# Mutating an antibody Fv against Msed_1787

The target is the UPF0201 protein Msed_1787 from Metallosphaera sedula.

Target sequence: MTRIVVTAEIRPSEDEDKVKVAVANFFSFKSSKVEEGKYRLFVAESDTLSSLSKFHRVLREERILDAARKYLRRGIEGDRLTFMIHKQAAYVGKITFVDSENESPLGPITYTVFHRDLEAVVDWLAPRTSRGRPLWDNPMPED

Starting VH and VL, each numbered sequentially: VH: QVQLVQSGAEVKKPGASVKVSCKAFGYNFELHNIHWVRQAPGQGLEWVGWIEPIFGDTNYAQKFQGRVTMTRDTSISTAYMELSRLRSDDTAVYYCARSDGYYNAFGIWGQGTMVTVSS VL: DIQMTQSPSSVSASVGDRVTIACRASESIDDNLNWYQQRPGKAPQLLIYAADSLKSGVPSRFSGSGSGTDFTLTINSLQPEDFATYYCQQSDSNHRTFGGGTKLEIK

This is the structural model for those sequences.
């Protein structure tokens, strides 16, 4: 069973619609909401890995599979995978991984992926490479 | 505000069991794993295990395998640790802690629950 | 399990001193090393994650360094509130382990 939650803060200086675009550029969510807190929080959700198809494609276009694999594997704890990307870069269609909230001014976009086989999910998104090319093109795991 | 609030102190006899609760506030309980760490009087920190809230999957330190059971109730944002067949060297403060997934450190800790095992 | 060795087990120092605490892992843990401060009677508090990243709100006099097997916590210009016990902890494996702790006492 797959569950994906992607969140981004909406800081007072930010246009809410631009934050939503930044999330939507790499995540085809089924539902979303805005939660209250210290800052308003945009929360987008999906129950399918296919919602990450744009993310999968852009990792290859940017030729960042080795870097992506490193960040993704660090974020695994059991059946939960967590990682962050730079929010302003995402708005302009670029994936830039961050490993602290301070590396993304106004907060990051945070992905949380639940899946029974996260090793297969990471192998699908960011397979091992040779000279920047994937050694093989693993299929998307079942939901 | 983000916090973890634990149940109160327990006094138990050897051979009994204890169940400690850890209630989460101010965040989505389902998105973060809960770890349990204990500290015997005058001693260091000892990791006991963790539970993943969505699937209920657990991972226990080898020392506690077979004696510890971690559970959760997502409807009340609460994690539990039960330790059975207690002995005097299980006397310790038991903490719950939330891991922050992207770097897997324990950023939020409960206040601790003293468990005393004496005859 | 990955064994974590801290040294020294205790250190005496004065306000204003610079203190260094070492932590060694039994195998490479890359930068998956965290530091905690515990004041008497209190729960531990996260200081540093990923070997060298300060948790928000932690004073800049604290710094971390190292990778692989050897790590260091440095406290510059000790303040009265820094007298506590410090623990390193690896997060490289699902089975977390802590160092034995270093008690920092006022001289």
């Amino acid at each position: 069973m797959t569950r994906i939650v992607v969140t981004a803060e909406i800081r007072p200086s930010e246009d809410e619609d631009k934050v939503k675009v930044a999330v939507a550029n790499f995540f085809s969510f089924k539902s979303s909401k805005v939660e209250e807190g210290k800052y308003r929080l945009f929360v987008a959700e999906s129950d399918t890995l296919s919602s990450l198809s744009k993310f999968h494609r852009v990792l290859r276009e940017e030729r960042i599979l080795d870097a992506a694999r490193k960040y993704l594997r660090r974020g695994i704890e059991g059946d939960r995978l967590t990682f962050m990307i730079h929010k302003q870069a995402a708005y302009v269609g670029k994936i830039t991984f961050v490993d602290s909230e301070n590396e993304s001014p106004l907060g990051p976009i945070t992905y949380t992926v639940f899946h029974r086989d996260l090793e297969a999910v990471v192998d699908w998104l960011a397979p091992r490479t040779s000279r920047g090319r994937p050694l093989w093109d693993n299929p998307m795991p079942e939901d | 505000q983000v916090q973890l609030v634990q149940s109160g102190a327990e006094v138990k006899k050897p051979g009994a069991s204890v169940k400690v609760s850890c209630k989460a506030f101010g965040y989505n309980f389902e998105l973060h794993n809960i770890h349990w760490v204990r500290q015997a009087p005058g001693q260091g920190l000892e990791w006991v295990g963790w539970i993943e809230p969505i699937f209920g999957d657990t991972n226990y330190a080898q020392k506690f395998q077979g004696r510890v059971t971690m559970t959760r109730d997502t409807s009340i944002s609460t994690a539990y640790m039960e330790l059975s067949r207690l002995r005097s060297d299980d006397t310790a403060v038991y903490y719950c802690a939330r891991s922050d997934g992207y770097y897997n450190a324990f950023g939020i800790w409960g206040q601790g629950t003293m468990v005393t095992v004496s005859s | 399990d990955i064994q974590m060795t801290q040294s020294p087990s205790s250190v005496s120092a004065s306000v204003g001193d610079r203190v260094t605490i070492a932590c060694r892992a039994s195998e490479s843990i890359d930068d998956n090393l965290n530091w905690y401060q515990q004041r008497p009677g209190k729960a531990p508090q996260l200081l540093i994650y990923a070997a060298d990243s300060l948790k928000s709100g932690v004073p800049s006099r604290f710094s971390g360094s190292g990778s692989g097997t050897d790590f260091t916590l440095t406290i510059n210009s000790l303040q009265p509130e820094d007298f506590a016990t410090y623990y390193c902890q690896q997060s490289d494996s699902n089975h977390r382990t802590f160092g034995g702790g270093t008690k920092l006492e006022i001289k």

All structures and binding changes described here are computational predictions, not experimental observations.

## VH leucine 31 to asparagine, tryptophan 50 to histidine and glutamate 52 to valine

These mutations leave computed binding about level with the starting design, our reference. VH Asn31, in CDR-H1, trades hydrophobic contact with target Val5, Thr112 and Phe114 for hydrogen bonds to Arg3 and Arg80. The smaller CDR-H2 residues hardly reach the target, so gains and losses may cancel.

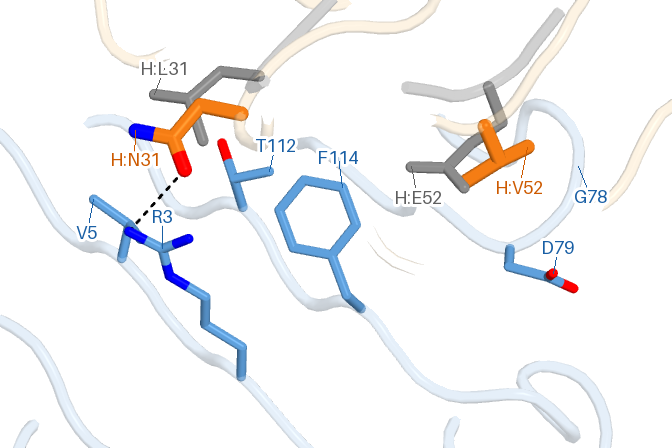
VH leucine 31 to asparagine and glutamate 52 to valine (old gray, new orange), with target Arg3, Val5 and Phe114 in blue. These views use one predicted model apiece and draw its polar contacts as dashes; a bond that most other predictions lack is treated as absent in the text.

## VH leucine 31 to phenylalanine and phenylalanine 55 to glutamate

This pair is expected to reduce affinity. VH Phe31 still meets target Val5 and Thr112, but neither mutated residue retains Phe114. VH Glu55 also abandons target Asp79 and Arg116, perhaps because Asp79 repels it.

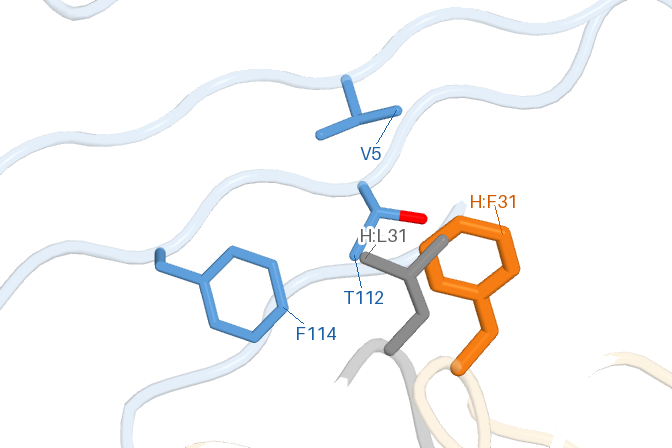
VH leucine 31 to phenylalanine, with target Val5, Thr112 and Phe114.

## VH tyrosine 102 to phenylalanine and asparagine 104 to histidine; VL aspartate 92 to lysine

Computed binding goes down. Both new CDR-H3 residues gain contacts around target Gly75, while VL Lys92 finds no lasting partner. Elsewhere, VH Asn33 loses its hydrogen bond to the target's Glu77 backbone, a possible cost that the added contacts do not repay.

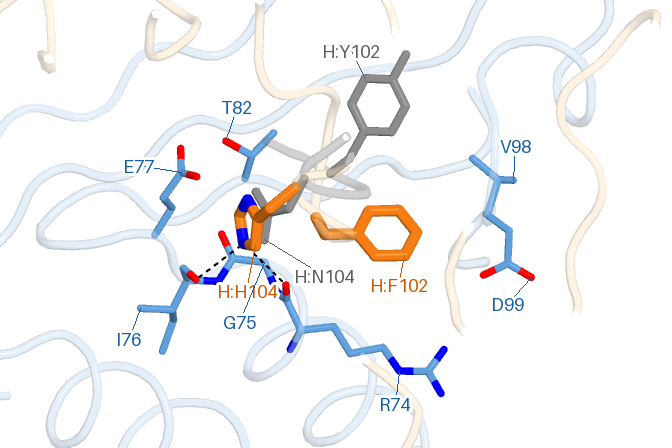
VH tyrosine 102 to phenylalanine and asparagine 104 to histidine, with target Arg74 through Glu77.

## VH tyrosine 102 to leucine

Leucine here leaves predicted affinity essentially unchanged. It extends contact beyond target Met84 to Tyr71, Phe83 and Asp99, but VH Glu52 and Phe55 lose touch with target Phe114, which may offset the gain.

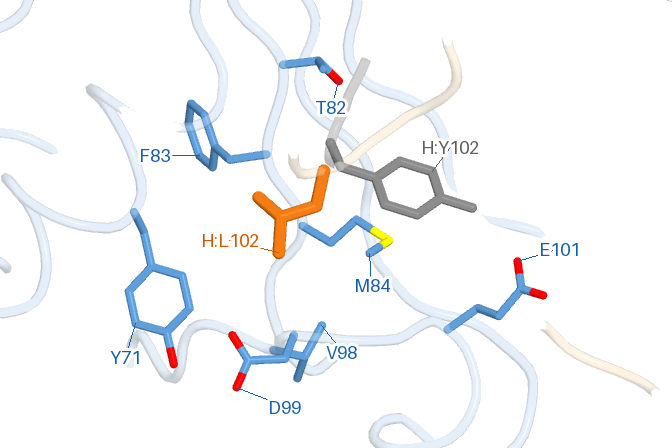
VH tyrosine 102 to leucine, with target Tyr71, Phe83, Met84 and Asp99.

## VH glutamate 52 to arginine, isoleucine 54 to phenylalanine and tyrosine 102 to phenylalanine

Together, these mutations are expected to reduce affinity sharply. The antibody cannot be placed reliably on the target, so contacts offer no explanation and no single mutation can be blamed.

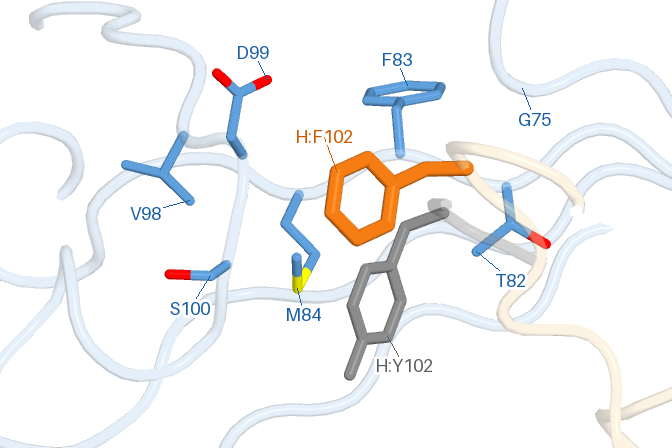
VH tyrosine 102 to phenylalanine, with target Gly75, Met84 and Asp99.

## VH glycine 101 to tryptophan

With tryptophan, computed binding falls steeply. The original CDR-H3 glycine lies close to target Arg74, Gly75, Arg80 and Thr82. A bulky ring probably cannot fit there, although the variant gives no dependable structure to confirm this.

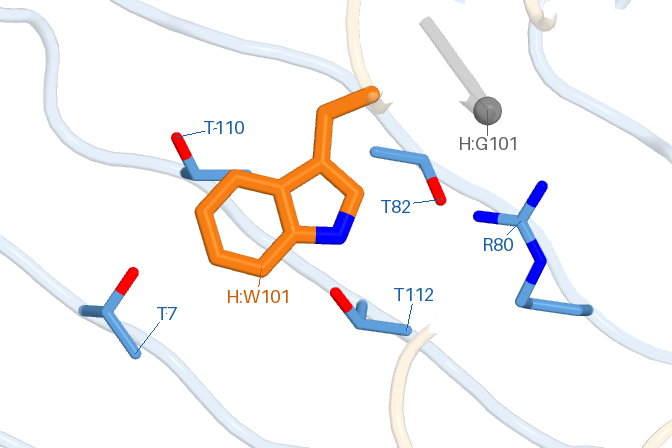
VH glycine 101 to tryptophan, with target Arg80, Thr82 and Thr112.

## VH aspartate 57 to alanine

Alanine is expected to enhance affinity, and this variant becomes the reference. The CDR-H2 aspartate forms a salt bridge with target Arg116 but also sits near the negative Asp79, which alanine merely grazes. Relieving that repulsion appears to be worth more than the bridge.

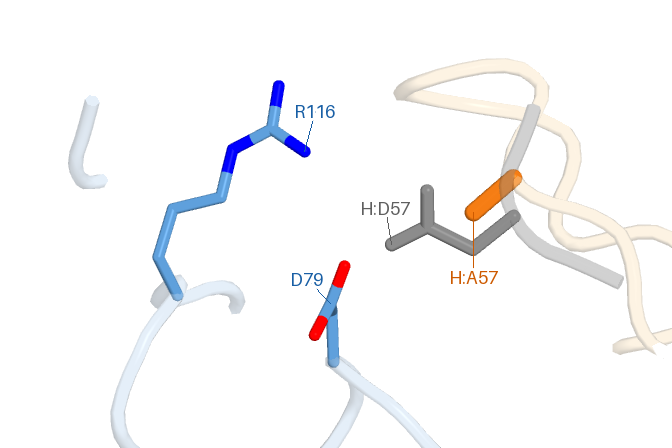
VH aspartate 57 to alanine, with target Asp79 and Arg116.

## VH isoleucine 54 to phenylalanine

Computed binding goes up, so phenylalanine is carried forward. Like isoleucine, it rests against target Arg3 and Phe114, but its flat ring may better suit an arginine and another aromatic. Elsewhere, VH Tyr102 gains a hydrogen bond to target Asp99. A mutation from an unfavorable combination can thus help when tried alone on a later reference.

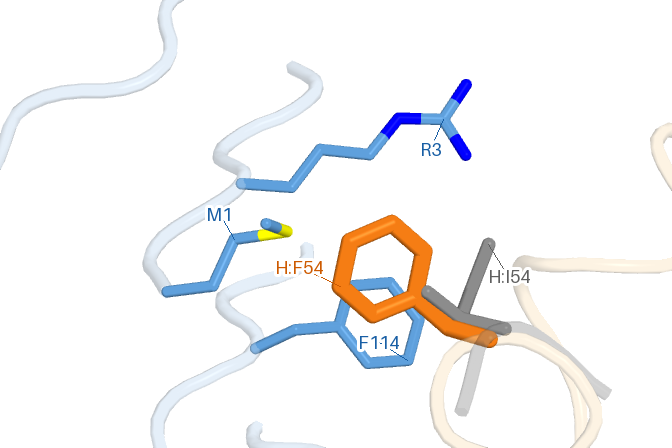
VH isoleucine 54 to phenylalanine, with target Met1, Arg3 and Phe114.

## VH glutamate 30 to aspartate, tyrosine 102 to proline and asparagine 104 to histidine

This combination is expected to enhance affinity and becomes the reference. VH Asp30 preserves the salt bridge to target Arg3, while VH Pro102 exchanges tyrosine's contacts for target Met84. VH His104 gives up a hydrogen bond to target Arg80 but bonds to the backbone of Arg74 as well as Ile76. The credit cannot be divided among them.

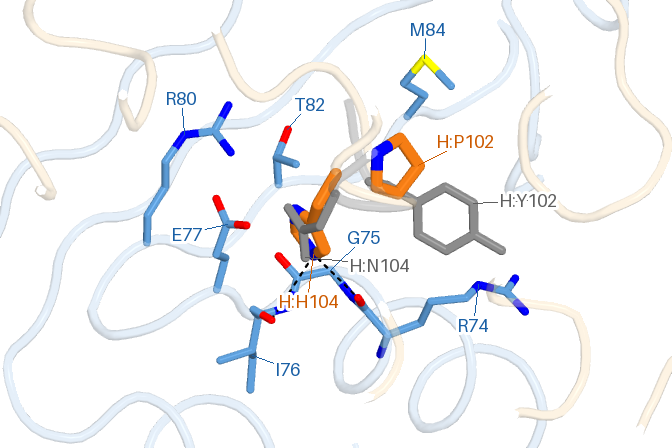
VH tyrosine 102 to proline and asparagine 104 to histidine, with target Arg74, Ile76 and Met84.

## VH proline 102 to threonine

Threonine lowers computed binding, so proline stays. Contact shifts from target Met84 to Arg74, and VH Trp50 loses its hold on target Glu77. Proline's rigid, nonpolar ring may both suit the methionine and steady CDR-H3.

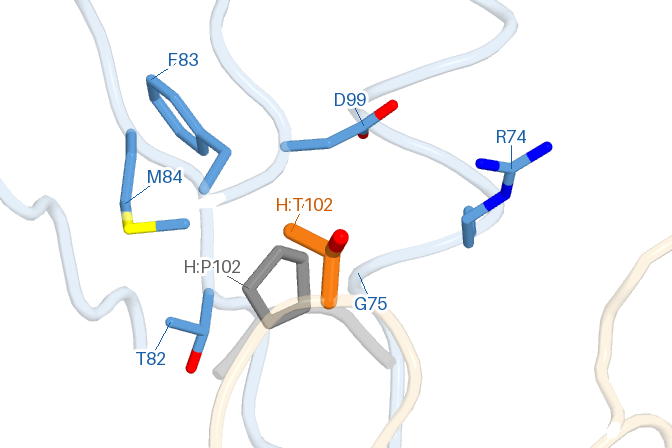
VH proline 102 to threonine, with target Arg74 and Met84.

## VH alanine 57 to serine and histidine 104 to leucine

Computed binding edges up, and both mutations enter the reference. VH Ser57 offers target Asp79 a hydrogen bond without a repelling charge. That may outweigh the backbone hydrogen bonds lost with VH Leu104, which only leans against target Glu77.

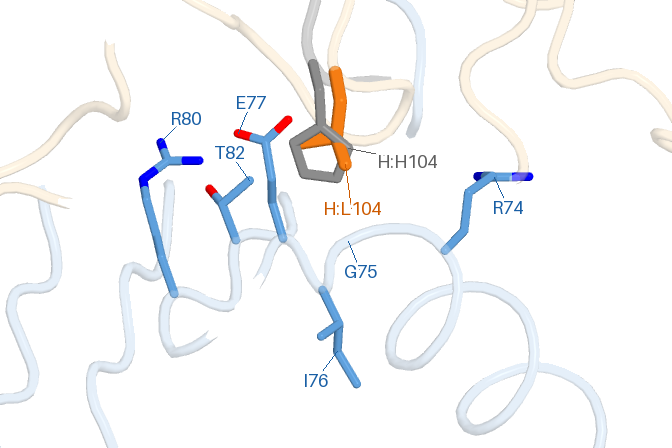
VH histidine 104 to leucine, with target Arg74 through Glu77.

## VH glutamate 52 to asparagine

Asparagine is expected to enhance affinity slightly and is retained. It keeps contact with target Phe114 and replaces repulsion from Asp79 with a hydrogen bond. As at VH position 57, removing an acid beside this aspartate seems helpful.

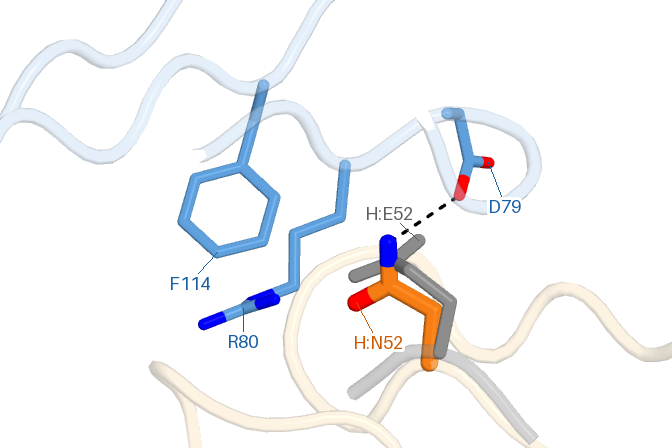
VH glutamate 52 to asparagine, with target Asp79, Arg80 and Phe114.

## VH histidine 32 to phenylalanine

Predicted affinity holds about steady, and the reference stands. Either ring at this CDR-H1 position only brushes target Arg80, which probably explains why the swap matters little.

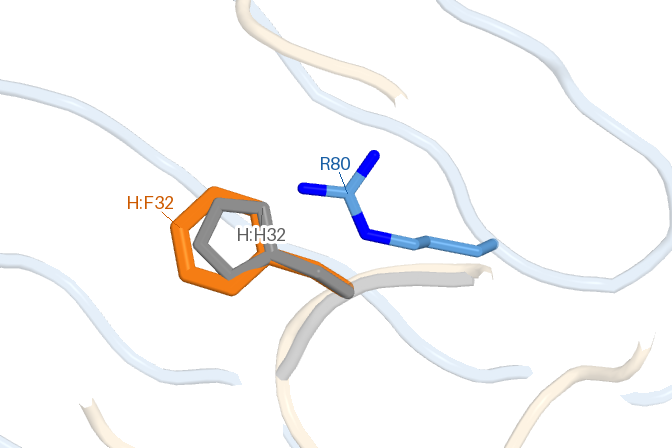
VH histidine 32 to phenylalanine, with target Arg80.

## VH aspartate 30 to tyrosine, phenylalanine 55 to isoleucine and serine 57 to lysine

This variant is expected to reduce affinity. VH Lys57 gains a salt bridge to target Asp79, but VH Tyr30 forfeits the one to target Arg3. VH Ile55 also misses target Met1, Phe114, His115 and Arg116. The new charge pair apparently cannot cover these losses.

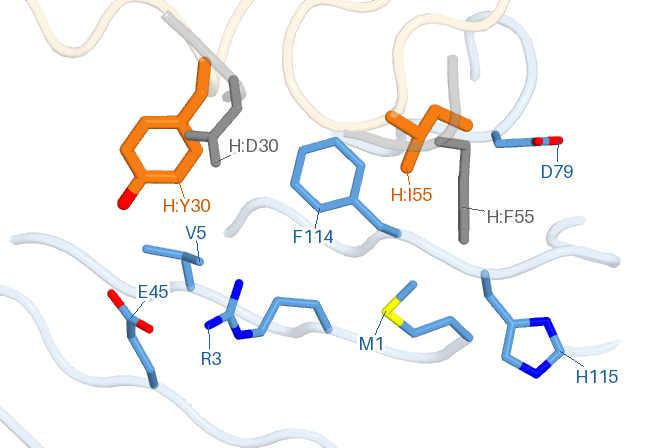
VH phenylalanine 55 to isoleucine and aspartate 30 to tyrosine, with target Arg3, Asp79 and Phe114.

## VH histidine 32 to glutamine and glycine 101 to serine; VL tyrosine 49 to lysine

Computed binding drops. VH Ser101 hydrogen-bonds to target Arg80 and meets Thr82, while VH Gln32 and the framework residue VL Lys49 make little or no contact. VH Asn33 and Phe55 lose contact with target Arg80 and Arg116, respectively. Even a small replacement for glycine may disturb the fit, though this variant does not isolate it.

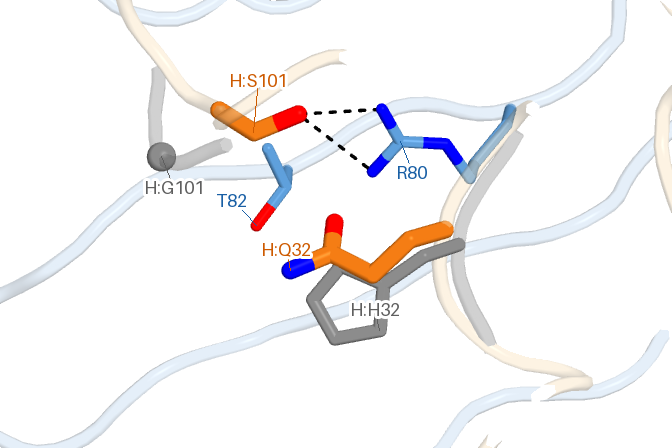
VH glycine 101 to serine and histidine 32 to glutamine, with target Arg80 and Thr82.

## VH asparagine 33 to histidine and asparagine 52 to leucine; VL aspartate 31 to glutamine

A large reduction in affinity is expected. VH His33 preserves asparagine's contacts, but VH Leu52 cannot hydrogen-bond to target Asp79. Salt bridges also vanish between VL position 31, in CDR-L1, and target Arg74, and between VH Asp30 and target Arg3. These polar losses plausibly add up.

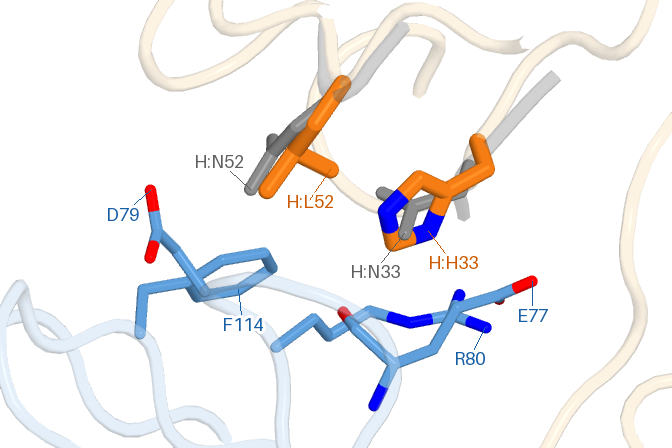
VH asparagine 33 to histidine and asparagine 52 to leucine, with target Glu77, Asp79 and Arg80.

## VH histidine 32 to phenylalanine and leucine 104 to histidine; VL aspartate 92 to tyrosine

Computed binding goes up slightly, making this variant the reference. VH His104 restores hydrogen bonds to the target backbone at Arg74 and Ile76, and VH Tyr103 now engages that arginine too. VH Phe32 and VL Tyr92, in CDR-L3, make little or no contact, although indirect contributions remain possible.

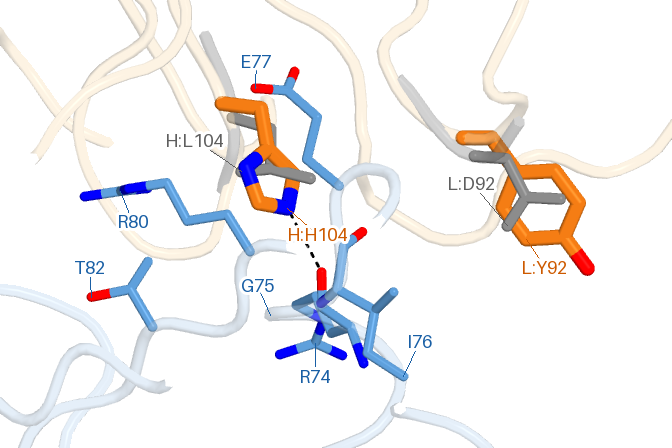
VH leucine 104 to histidine and VL aspartate 92 to tyrosine, with target Arg74 through Glu77.

## VH aspartate 30 to valine, asparagine 52 to tyrosine and histidine 104 to valine

These mutations are expected to reduce affinity greatly. They replace polar partners of target Arg3, Asp79 and the backbone around Arg74 all at once. No reliable complex emerges, so that explanation is tentative.

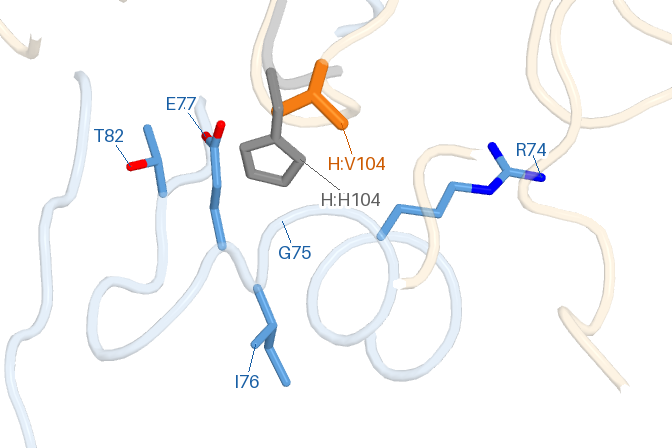
VH histidine 104 to valine, with target Arg74 through Glu77.

## The resulting design

The best design overall is the last reference, with computed binding far above the start. Its new residues are VH Asp30, Phe32, Asn52, Phe54, Ser57, Pro102 and His104, and VL Tyr92.

Final sequences: VH: QVQLVQSGAEVKKPGASVKVSCKAFGYNFDLFNIHWVRQAPGQGLEWVGWINPFFGSTNYAQKFQGRVTMTRDTSISTAYMELSRLRSDDTAVYYCARSDGPYHAFGIWGQGTMVTVSS VL: DIQMTQSPSSVSASVGDRVTIACRASESIDDNLNWYQQRPGKAPQLLIYAADSLKSGVPSRFSGSGSGTDFTLTINSLQPEDFATYYCQQSYSNHRTFGGGTKLEIK

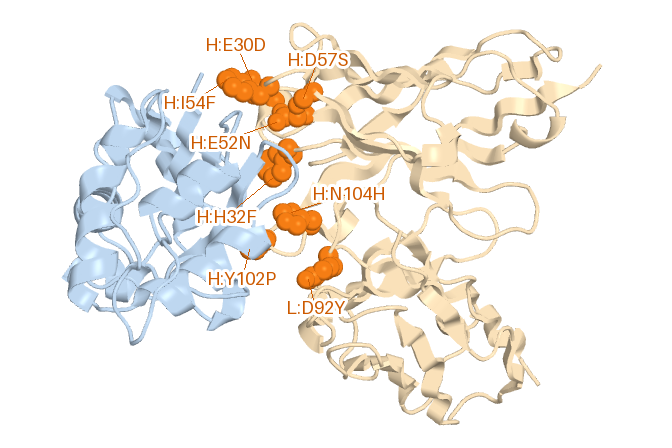
The final complex, with the target pale blue, the antibody pale orange and mutated side chains as orange spheres.

## What this target wants from a binder

The predictions favor surrounding target Glu77 with hydrogen bonds from VH Asn33, His35 and Ser99, the ring of VH Trp50 and the charge of VL Arg96. Acids suit VH position 30 and VL position 31, opposite target Arg3 and Arg74. Beside target Asp79, neutral polar residues are preferred at VH positions 52 and 57.

They also favor aromatic rings at VH positions 54 and 55, joining VH Leu31 around target Phe114. In CDR-H3, the favored set is VH Gly101, VH Pro102 against target Met84, and VH Tyr103 and His104 around target Arg74, though leucine is tolerated in place of that histidine.

The predictions argue against bulk at VH position 101, acids near target Asp79 and, from combined mutations only, giving up VH Phe55 or the salt bridges to target Arg3 and Arg74.